The target is a DUF2004 domain-containing protein from a Clostridiaceae bacterium.

Target sequence: MDTSGIFGFLKNEGFADVSKMDYDEDIVVFKFLYEFNKPELDAAKEYADENYDEDNGEDEWYEEYYMPYLTDTAADNIRNVFDDIREEFEVEGDFIIYEMERENTDGCEVVMAFANMEIEINLDDIIEDLNL

Starting nanobody (VHH), numbered sequentially along the chain: QVQLQESGGGLVQAGGSLRLSCAASGTTRVIIIMGWYRQAPGKQREWVAGISLTGIAEYADFVKGRFTISRDNAKNTVFLQMNSLKPEDTAVYYCNRGRELGGGGSEPWGKGTQVTVSS

In silico complex, binder last:
Amino acid sequence: MDTSGIFGFLKNEGFADVSKMDYDEDIVVFKFLYEFNKPELDAAKEYADENYDEDNGEDEWYEEYYMPYLTDTAADNIRNVFDDIREEFEVEGDFIIYEMERENTDGCEVVMAFANMEIEINLDDIIEDLNL
Amino acid sequence: QVQLQESGGGLVQAGGSLRLSCAASGTTRVIIIMGWYRQAPGKQREWVAGISLTGIAEYADFVKGRFTISRDNAKNTVFLQMNSLKPEDTAVYYCNRGRELGGGGSEPWGKGTQVTVSS
């Protein structure tokens, strides 16, 4: 498995704070930040403005519309990169995105793991073992 | 660790309806795609429906038009409205995350909720 190649691929995608962790002989783990650009933030705001019921207050605006939209946006882009890596490096993997806080919606923390095709990945166990 | 709990199953006559629920707890991770899966005795578990955080949904062909998936992000809960039920829908139903709208559920699986459709 070309772990240095995967690391370079992730850095070239423009994710912030990309770090590599060797979990064991078979599994590599990456942690990084997906940062939203202005068009993405503006689109999420427009979506939230169009859908929330003003009578229900700003909690609904954030929790039901704004933050879910941003997270879906990040997830779609991250999934595309994840799929590209799986194809180019002939690996399997999994990823998760951490919940944003309402006070900090500038980006999403991501954990992504890879291994060769025969290796089973349990990302819940990896996250626990690495205290992530 | 994510904890998923399925409920709402039961015995229903053909043509009837049931609404399944899946409550998620115990995690700071976002469950971006949530899915429903089912397993009949002696068969492999199969994907039924999936939904994104903003409500974009996909359905397996064998349930399209009869089942509706929805979610309540505030309650961290996902639902499966099952209408026009057939005996062939008899199975244990599970919720799990998906790696894509069309499936990709993984260990661990919950206990599930039994749906039994009598003719």

All structures and binding effects described here are inferred by computation, not observed in experiments.

The first trial makes Ser52→Phe/Leu53→Phe/Pro108→Phe in the binder. In CDR2, Ser52 hydrogen-bonds to target Asp72, and Leu53 rests against target Pro68, Thr71 and Asp72. Pro108, in CDR3, only grazes target Asp124. The variant ranks worse than the starting design, which remains the parent sequence. It has no reliable pose, and the effects of the three rings cannot be separated.

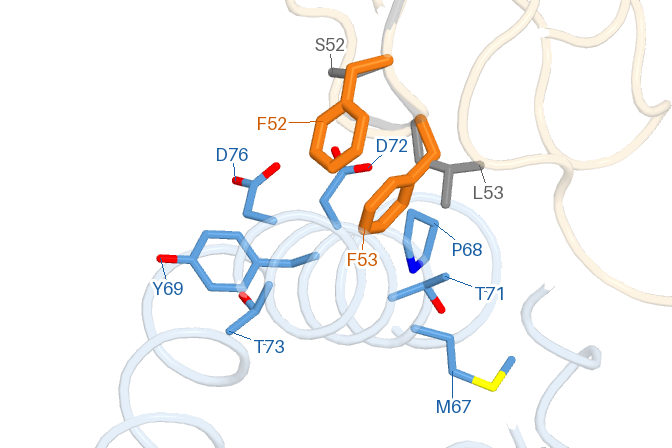
Ser52→Phe and Leu53→Phe near target Pro68, Thr71 and Asp72, with old side chains gray, new ones orange and target residues blue. Dashes in these pictures mark polar contacts in a single prediction; the discussion ignores those that don't recur across predictions.

Thr28→Asp/Ile33→Arg/Pro108→Val changes two CDR1 residues and the same proline. Thr28 shares a backbone hydrogen bond with target Glu99, while Ile33 brushes target Arg79. The combination is predicted to be deleterious, and its placement is uncertain. Like charges near Glu99 and Arg79 may contribute.

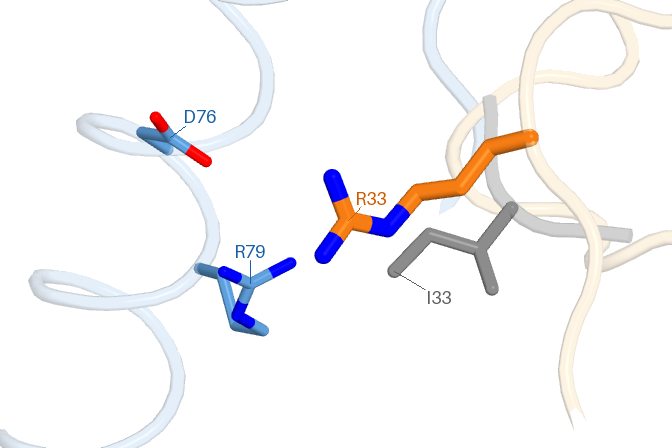
Ile33→Arg with target Asp76 and Arg79.

Leu53→Tyr alters only the residue lying against target Pro68, Thr71 and Asp72, whose backbone also hydrogen-bonds to Asp72. It comes out behind in the prediction. No dependable pose emerges, suggesting that this spot on the target helix suits leucine better than a long, rigid ring.

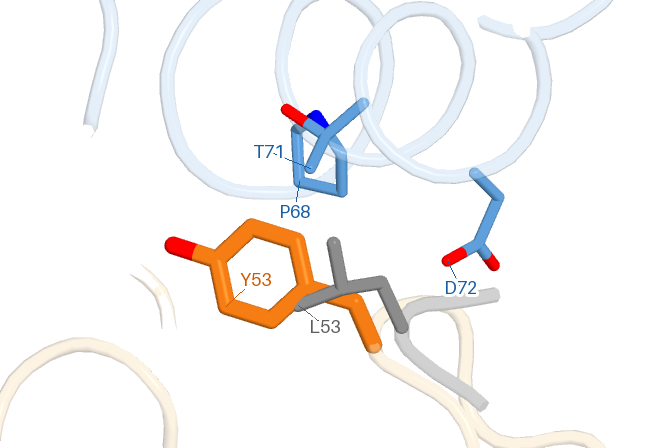
Leu53→Tyr with target Pro68, Thr71 and Asp72.

In Ile32→Leu/Ile33→Val/Thr54→Asn, the old Ile32 touches target Ala75 and Ile97, and Ile33 skims target Arg79. Thr54 meets target Tyr69 and hydrogen-bonds to target Asp72 through both backbone and side chain. The set is predicted to impair binding and leaves the pose unresolved. Disturbing Thr54's bonds is one possible cause.

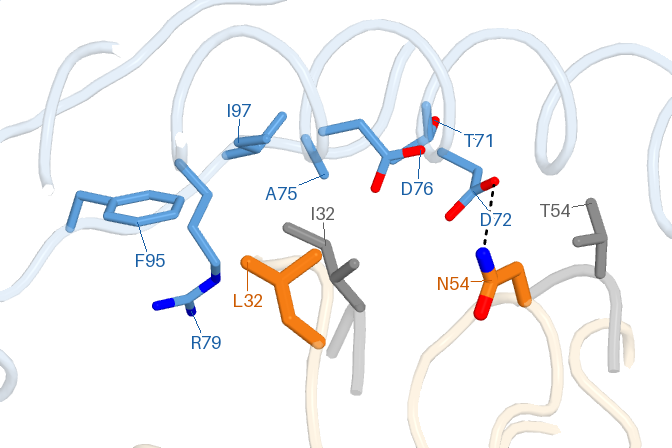
Ile32→Leu and Thr54→Asn with target Asp72, Ala75 and Ile97.

Ile32→Lys puts a charge in place of the side chain touching target Ala75 and Ile97. This ranks worse, with no trustworthy pose. Although the target is acidic overall, this patch is nonpolar and probably accommodates a charge poorly.

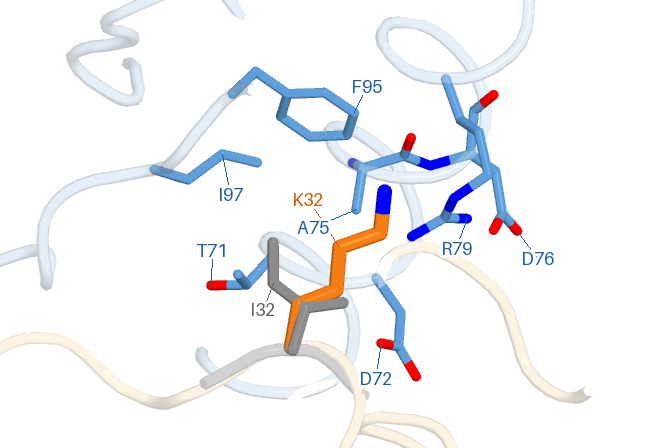
Ile32→Lys with target Ala75, Phe95 and Ile97.

The next trial is Arg29→Met/Ser52→Asp/Pro108→Val. Arg29, in CDR1, lies along target Ile96 and Tyr98 and forms a salt bridge with target Asp124. Ser52 bonds to target Asp72, and Pro108 is peripheral. The variant comes out behind in the prediction and cannot be placed with confidence. An aspartate facing Asp72 could be repelled, and methionine cannot keep the salt bridge.

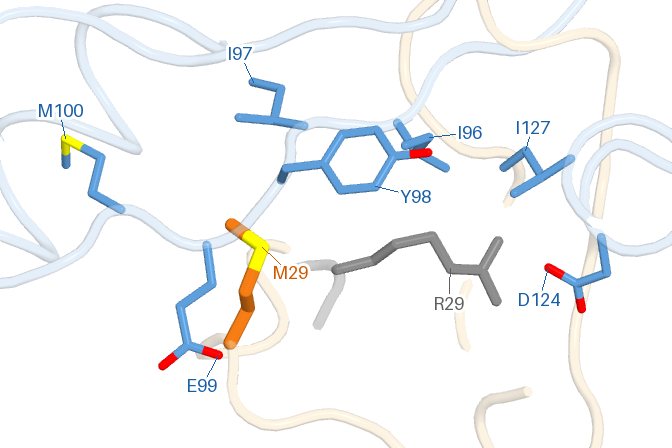
Arg29→Met with target Ile96, Tyr98 and Asp124.

Arg99→Leu replaces a CDR3 residue that touches target Asp94 and hydrogen-bonds to the backbone of target Gly93, while its own backbone bonds to target Arg79. The replacement is predicted to be beneficial and joins the parent sequence. Leu99 keeps only the bond to Arg79, so the contacts do not explain the gain, though leucine may suit nearby target Phe82.

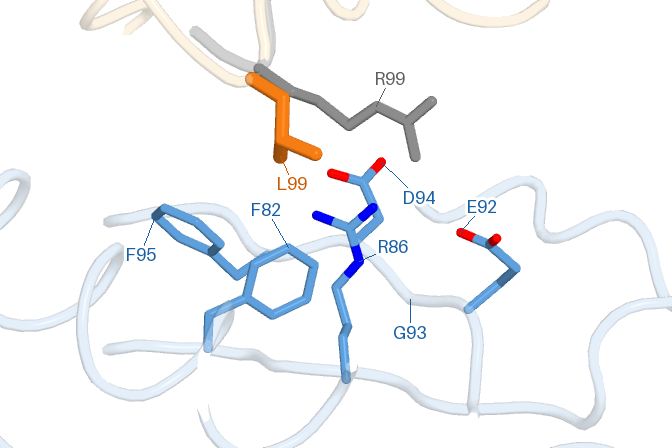
Arg99→Leu with target Phe82, Gly93 and Asp94.

Arg29→His/Ile33→Glu/Leu53→Arg is tried on this parent sequence. Here Arg29 contacts target Ile96, Ile127 and Asp124, Ile33 lightly touches target Arg79, and Leu53 covers target Pro68 and Thr71. The result ranks worse, without a settled pose. The new charge at 53 is a plausible cause, but is not isolated here.

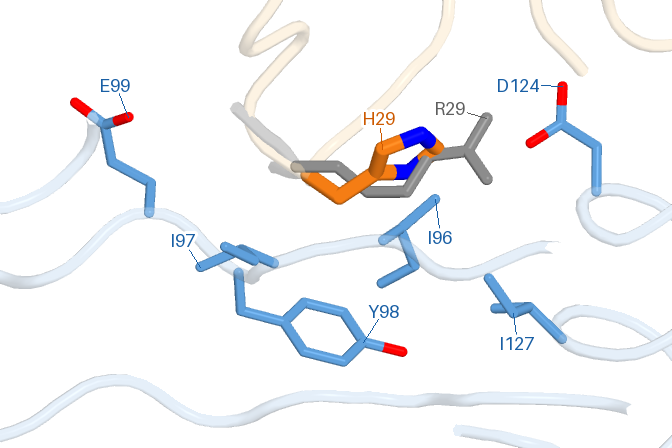
Arg29→His with target Ile96, Asp124 and Ile127.

Leu53→Arg/Thr54→Val/Glu100→Arg changes both CDR2 residues beside target Pro68, including the threonine doubly bonded to target Asp72, and a CDR3 glutamate that grazes target Arg79. It falls far behind in the prediction, and the pose is unclear. Valine lacks threonine's hydroxyl and Arg100 could repel Arg79, so several causes are possible.

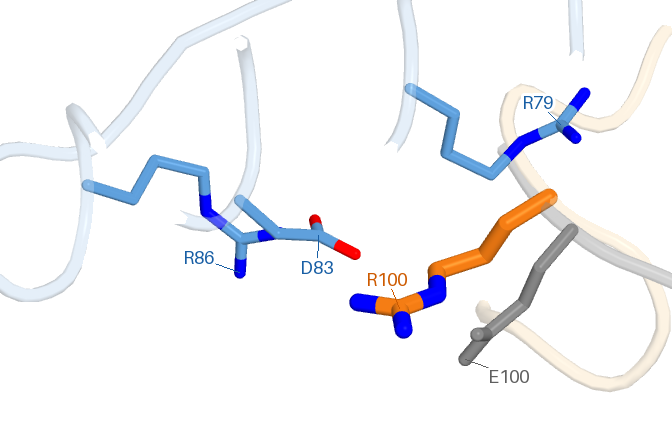
Glu100→Arg with target Arg79, Asp83 and Arg86.

In Ser52→Asn/Leu99→Phe/Pro108→Met, the old Ser52 bonds to target Asp72, the Leu99 backbone bonds to target Arg79, and Pro108 has no lasting contact. The variant ranks much worse. With no credible pose, there are no contacts to explain the drop.

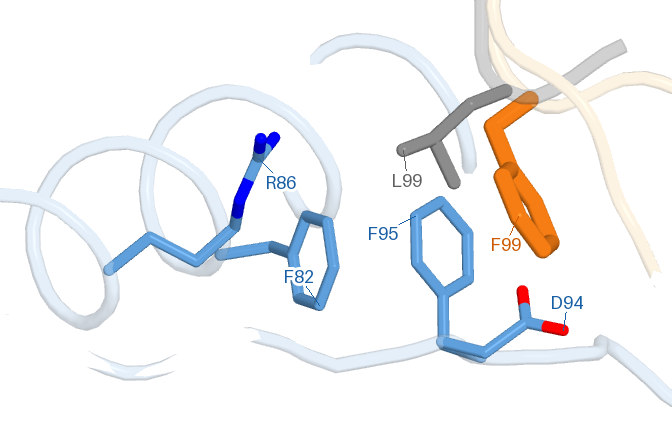
Leu99→Phe with target Phe82, Arg86 and Asp94.

Val30→Ile/Leu53→Phe/Leu99→Tyr enlarges a residue in each CDR. Val30 touches target Thr71 and Glu99 and pairs backbone to backbone with target Ile97. Leu53 sits against target Pro68, and Leu99 bonds to target Arg79. The trio is predicted to impair binding and yields no firm placement. Crowding is possible, consistent with the earlier tyrosine at 53.

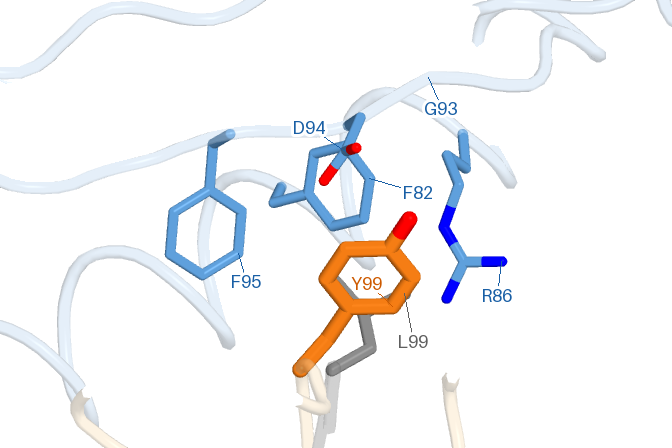
Leu99→Tyr with target Phe82, Gly93 and Asp94.

Arg29→Tyr exchanges the side chain that lies across target Ile96 and Ile127 and makes the salt bridge to target Asp124. It comes out far ahead in the prediction and is carried forward. Tyr29 contacts target Ile96, Tyr98, Asp124 and Ile127, and hydrogen-bonds to Asp124. The ring probably covers this largely hydrophobic patch better while still giving the aspartate a partner. The backbone of binder Val2 also gains a bond to Asp124, although binder Glu100 now sits near the like-charged target Asp83.

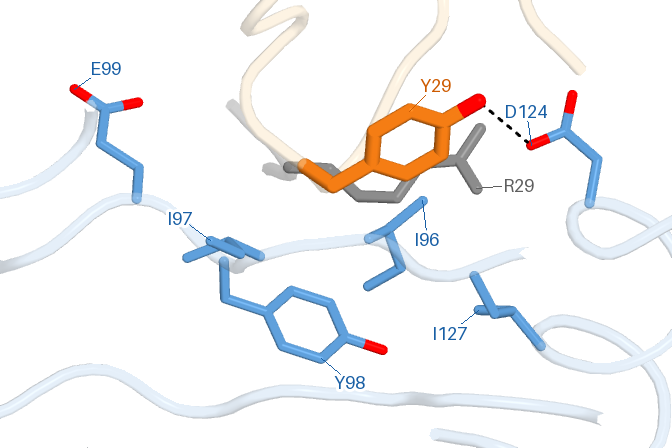
Arg29→Tyr with target Ile96, Tyr98, Asp124 and Ile127.

Tyr29→Gly removes that ring from target Ile96, Tyr98, Asp124 and Ile127. The prediction puts it far behind. Glycine makes only glancing contact, and binder Gln1 and Val2 lose their hold on Asp124. Binder Thr28 picks up Asp124 and Ile127, but apparently cannot substitute for the ring.

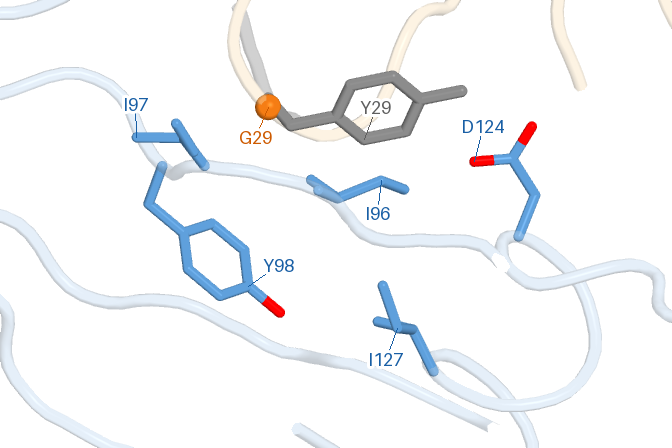
Tyr29→Gly with target Ile96, Tyr98, Asp124 and Ile127.

Ile32→Tyr enlarges the residue now touching target Thr71, Ala75 and Ile97. It is predicted to be neutral, and the parent sequence keeps isoleucine. Tyr32 trades Thr71 for target Phe95, while binder Val2 loses its bond to target Asp124. The site seems to have room for a ring without rewarding it.

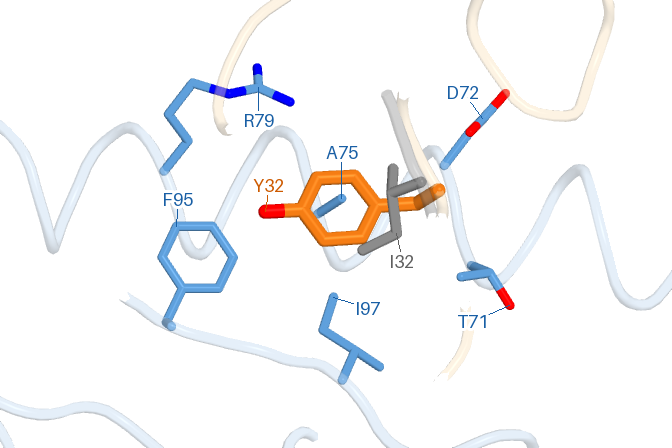
Ile32→Tyr with target Ala75, Phe95 and Ile97.

Ile32→Val/Ser52→Leu/Ser106→Arg changes the same isoleucine, the serine bonded to target Asp72, and a CDR3 serine with no persistent contact. Together they are predicted to improve binding, and all three enter the parent sequence. Arg106 forms a salt bridge with target Asp94 and a hydrogen bond to the target Gly93 backbone. Leu52 and Leu53 both lean on Asp72, Val32 retains only target Ala75, and binder Glu100 is no longer close to target Asp83. The salt bridge is an appealing explanation, but no variant tests it alone.

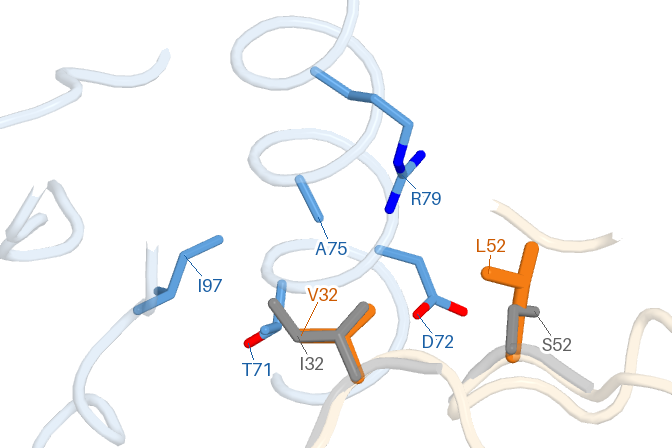
Ile32→Val and Ser52→Leu with target Asp72, Ala75 and Ile97.

Leu52→Phe puts a ring where leucine rests against target Asp72. This ranks worse. Phe52 still touches Asp72 and the binder Thr54 backbone gains a bond to target Tyr47, but binder Leu53 loses its packing against Asp72 and binder Glu100 again nears target Asp83. The ring may shift the loop slightly.

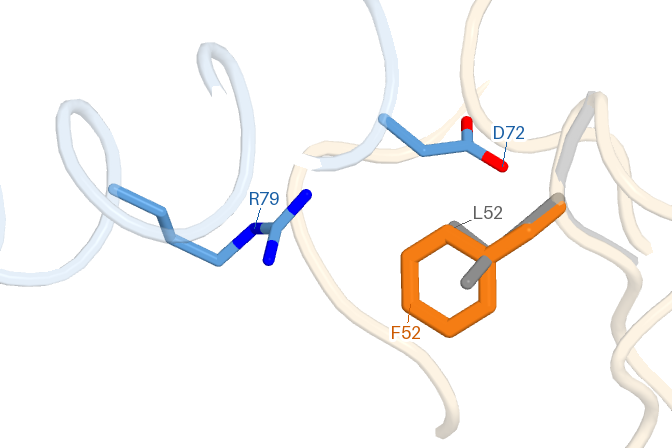
Leu52→Phe with target Asp72 and Arg79.

Leu53→Arg, this time alone, replaces the leucine against target Pro68, Thr71 and Asp72. It is predicted to be strongly deleterious, leaving no reliable pose. As with tyrosine, the likely problem is the loss of a compact nonpolar fit, which the nearby negative charge does not offset.

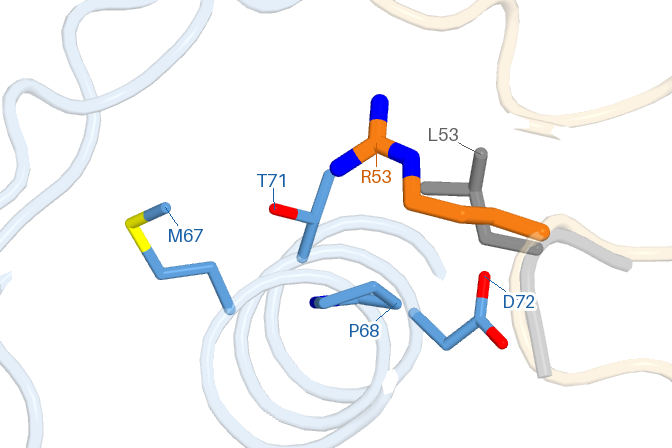
Leu53→Arg with target Pro68, Thr71 and Asp72.

Leu99→Asp changes a residue that now lies against target Phe82 and Asp94 and keeps its backbone bond to target Arg79. The variant comes out behind in the prediction. Asp99 makes a salt bridge with Arg79 but gives up those earlier contacts, and binder Arg106 no longer packs against Asp94. Since leucine outranks both arginine and aspartate here, nonpolar contact appears to matter more than charge.

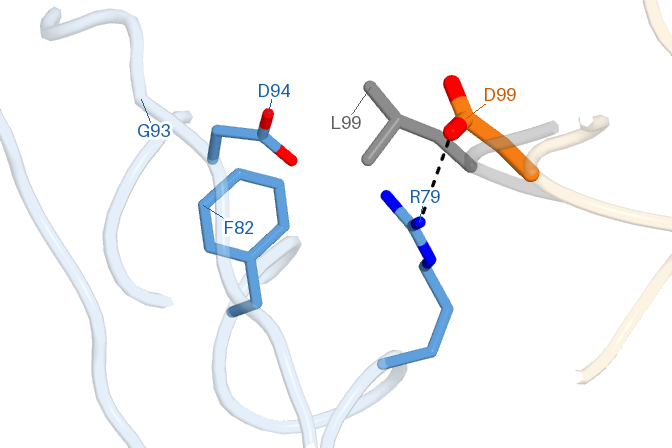
Leu99→Asp with target Arg79, Phe82 and Asp94.

The best design carries Arg29→Tyr/Ile32→Val/Ser52→Leu/Arg99→Leu/Ser106→Arg. It ranks far better than the start, and its interface is predicted with confidence.

Final sequence: QVQLQESGGGLVQAGGSLRLSCAASGTTYVIVIMGWYRQAPGKQREWVAGILLTGIAEYADFVKGRFTISRDNAKNTVFLQMNSLKPEDTAVYYCNRGLELGGGGREPWGKGTQVTVSS

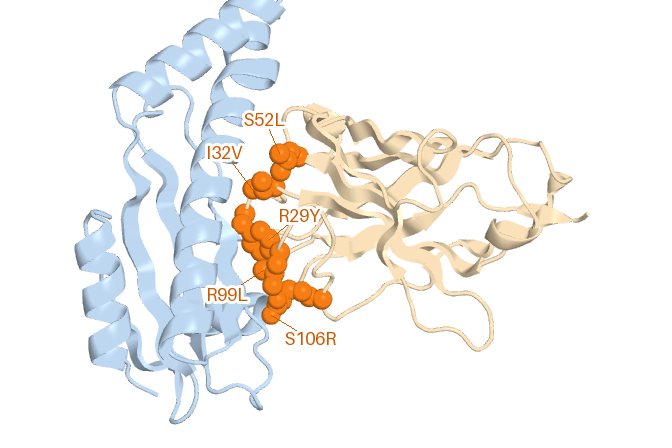
The final complex, with the target pale blue, the binder pale orange and side chains that differ from the start as orange spheres.

In CDR1, the predictions favor tyrosine at binder position 29, covering target Ile96, Tyr98 and Ile127 and bonding to target Asp124. Beside it, binder Val30 pairs with the backbone of target Ile97. Position 32, facing target Ala75, accepts uncharged side chains of different sizes, but not lysine.

In CDR2, they favor leucine at 53 against target Pro68 and Thr71, and leucine over phenylalanine at 52. Binder Thr54 bonds twice to target Asp72 and seems worth keeping, though it is never changed alone. In CDR3, they favor leucine at 99 near target Phe82, with binder Arg97 and Arg106 supplying salt bridges to target Asp94.

The predictions disfavor removing the side chain at 29, placing rings at 52 or 53, and placing charges at 32, 53 or 99. Despite its acidity, this target seems to want mostly well-fitted nonpolar contact, with positive charge directed at Asp94.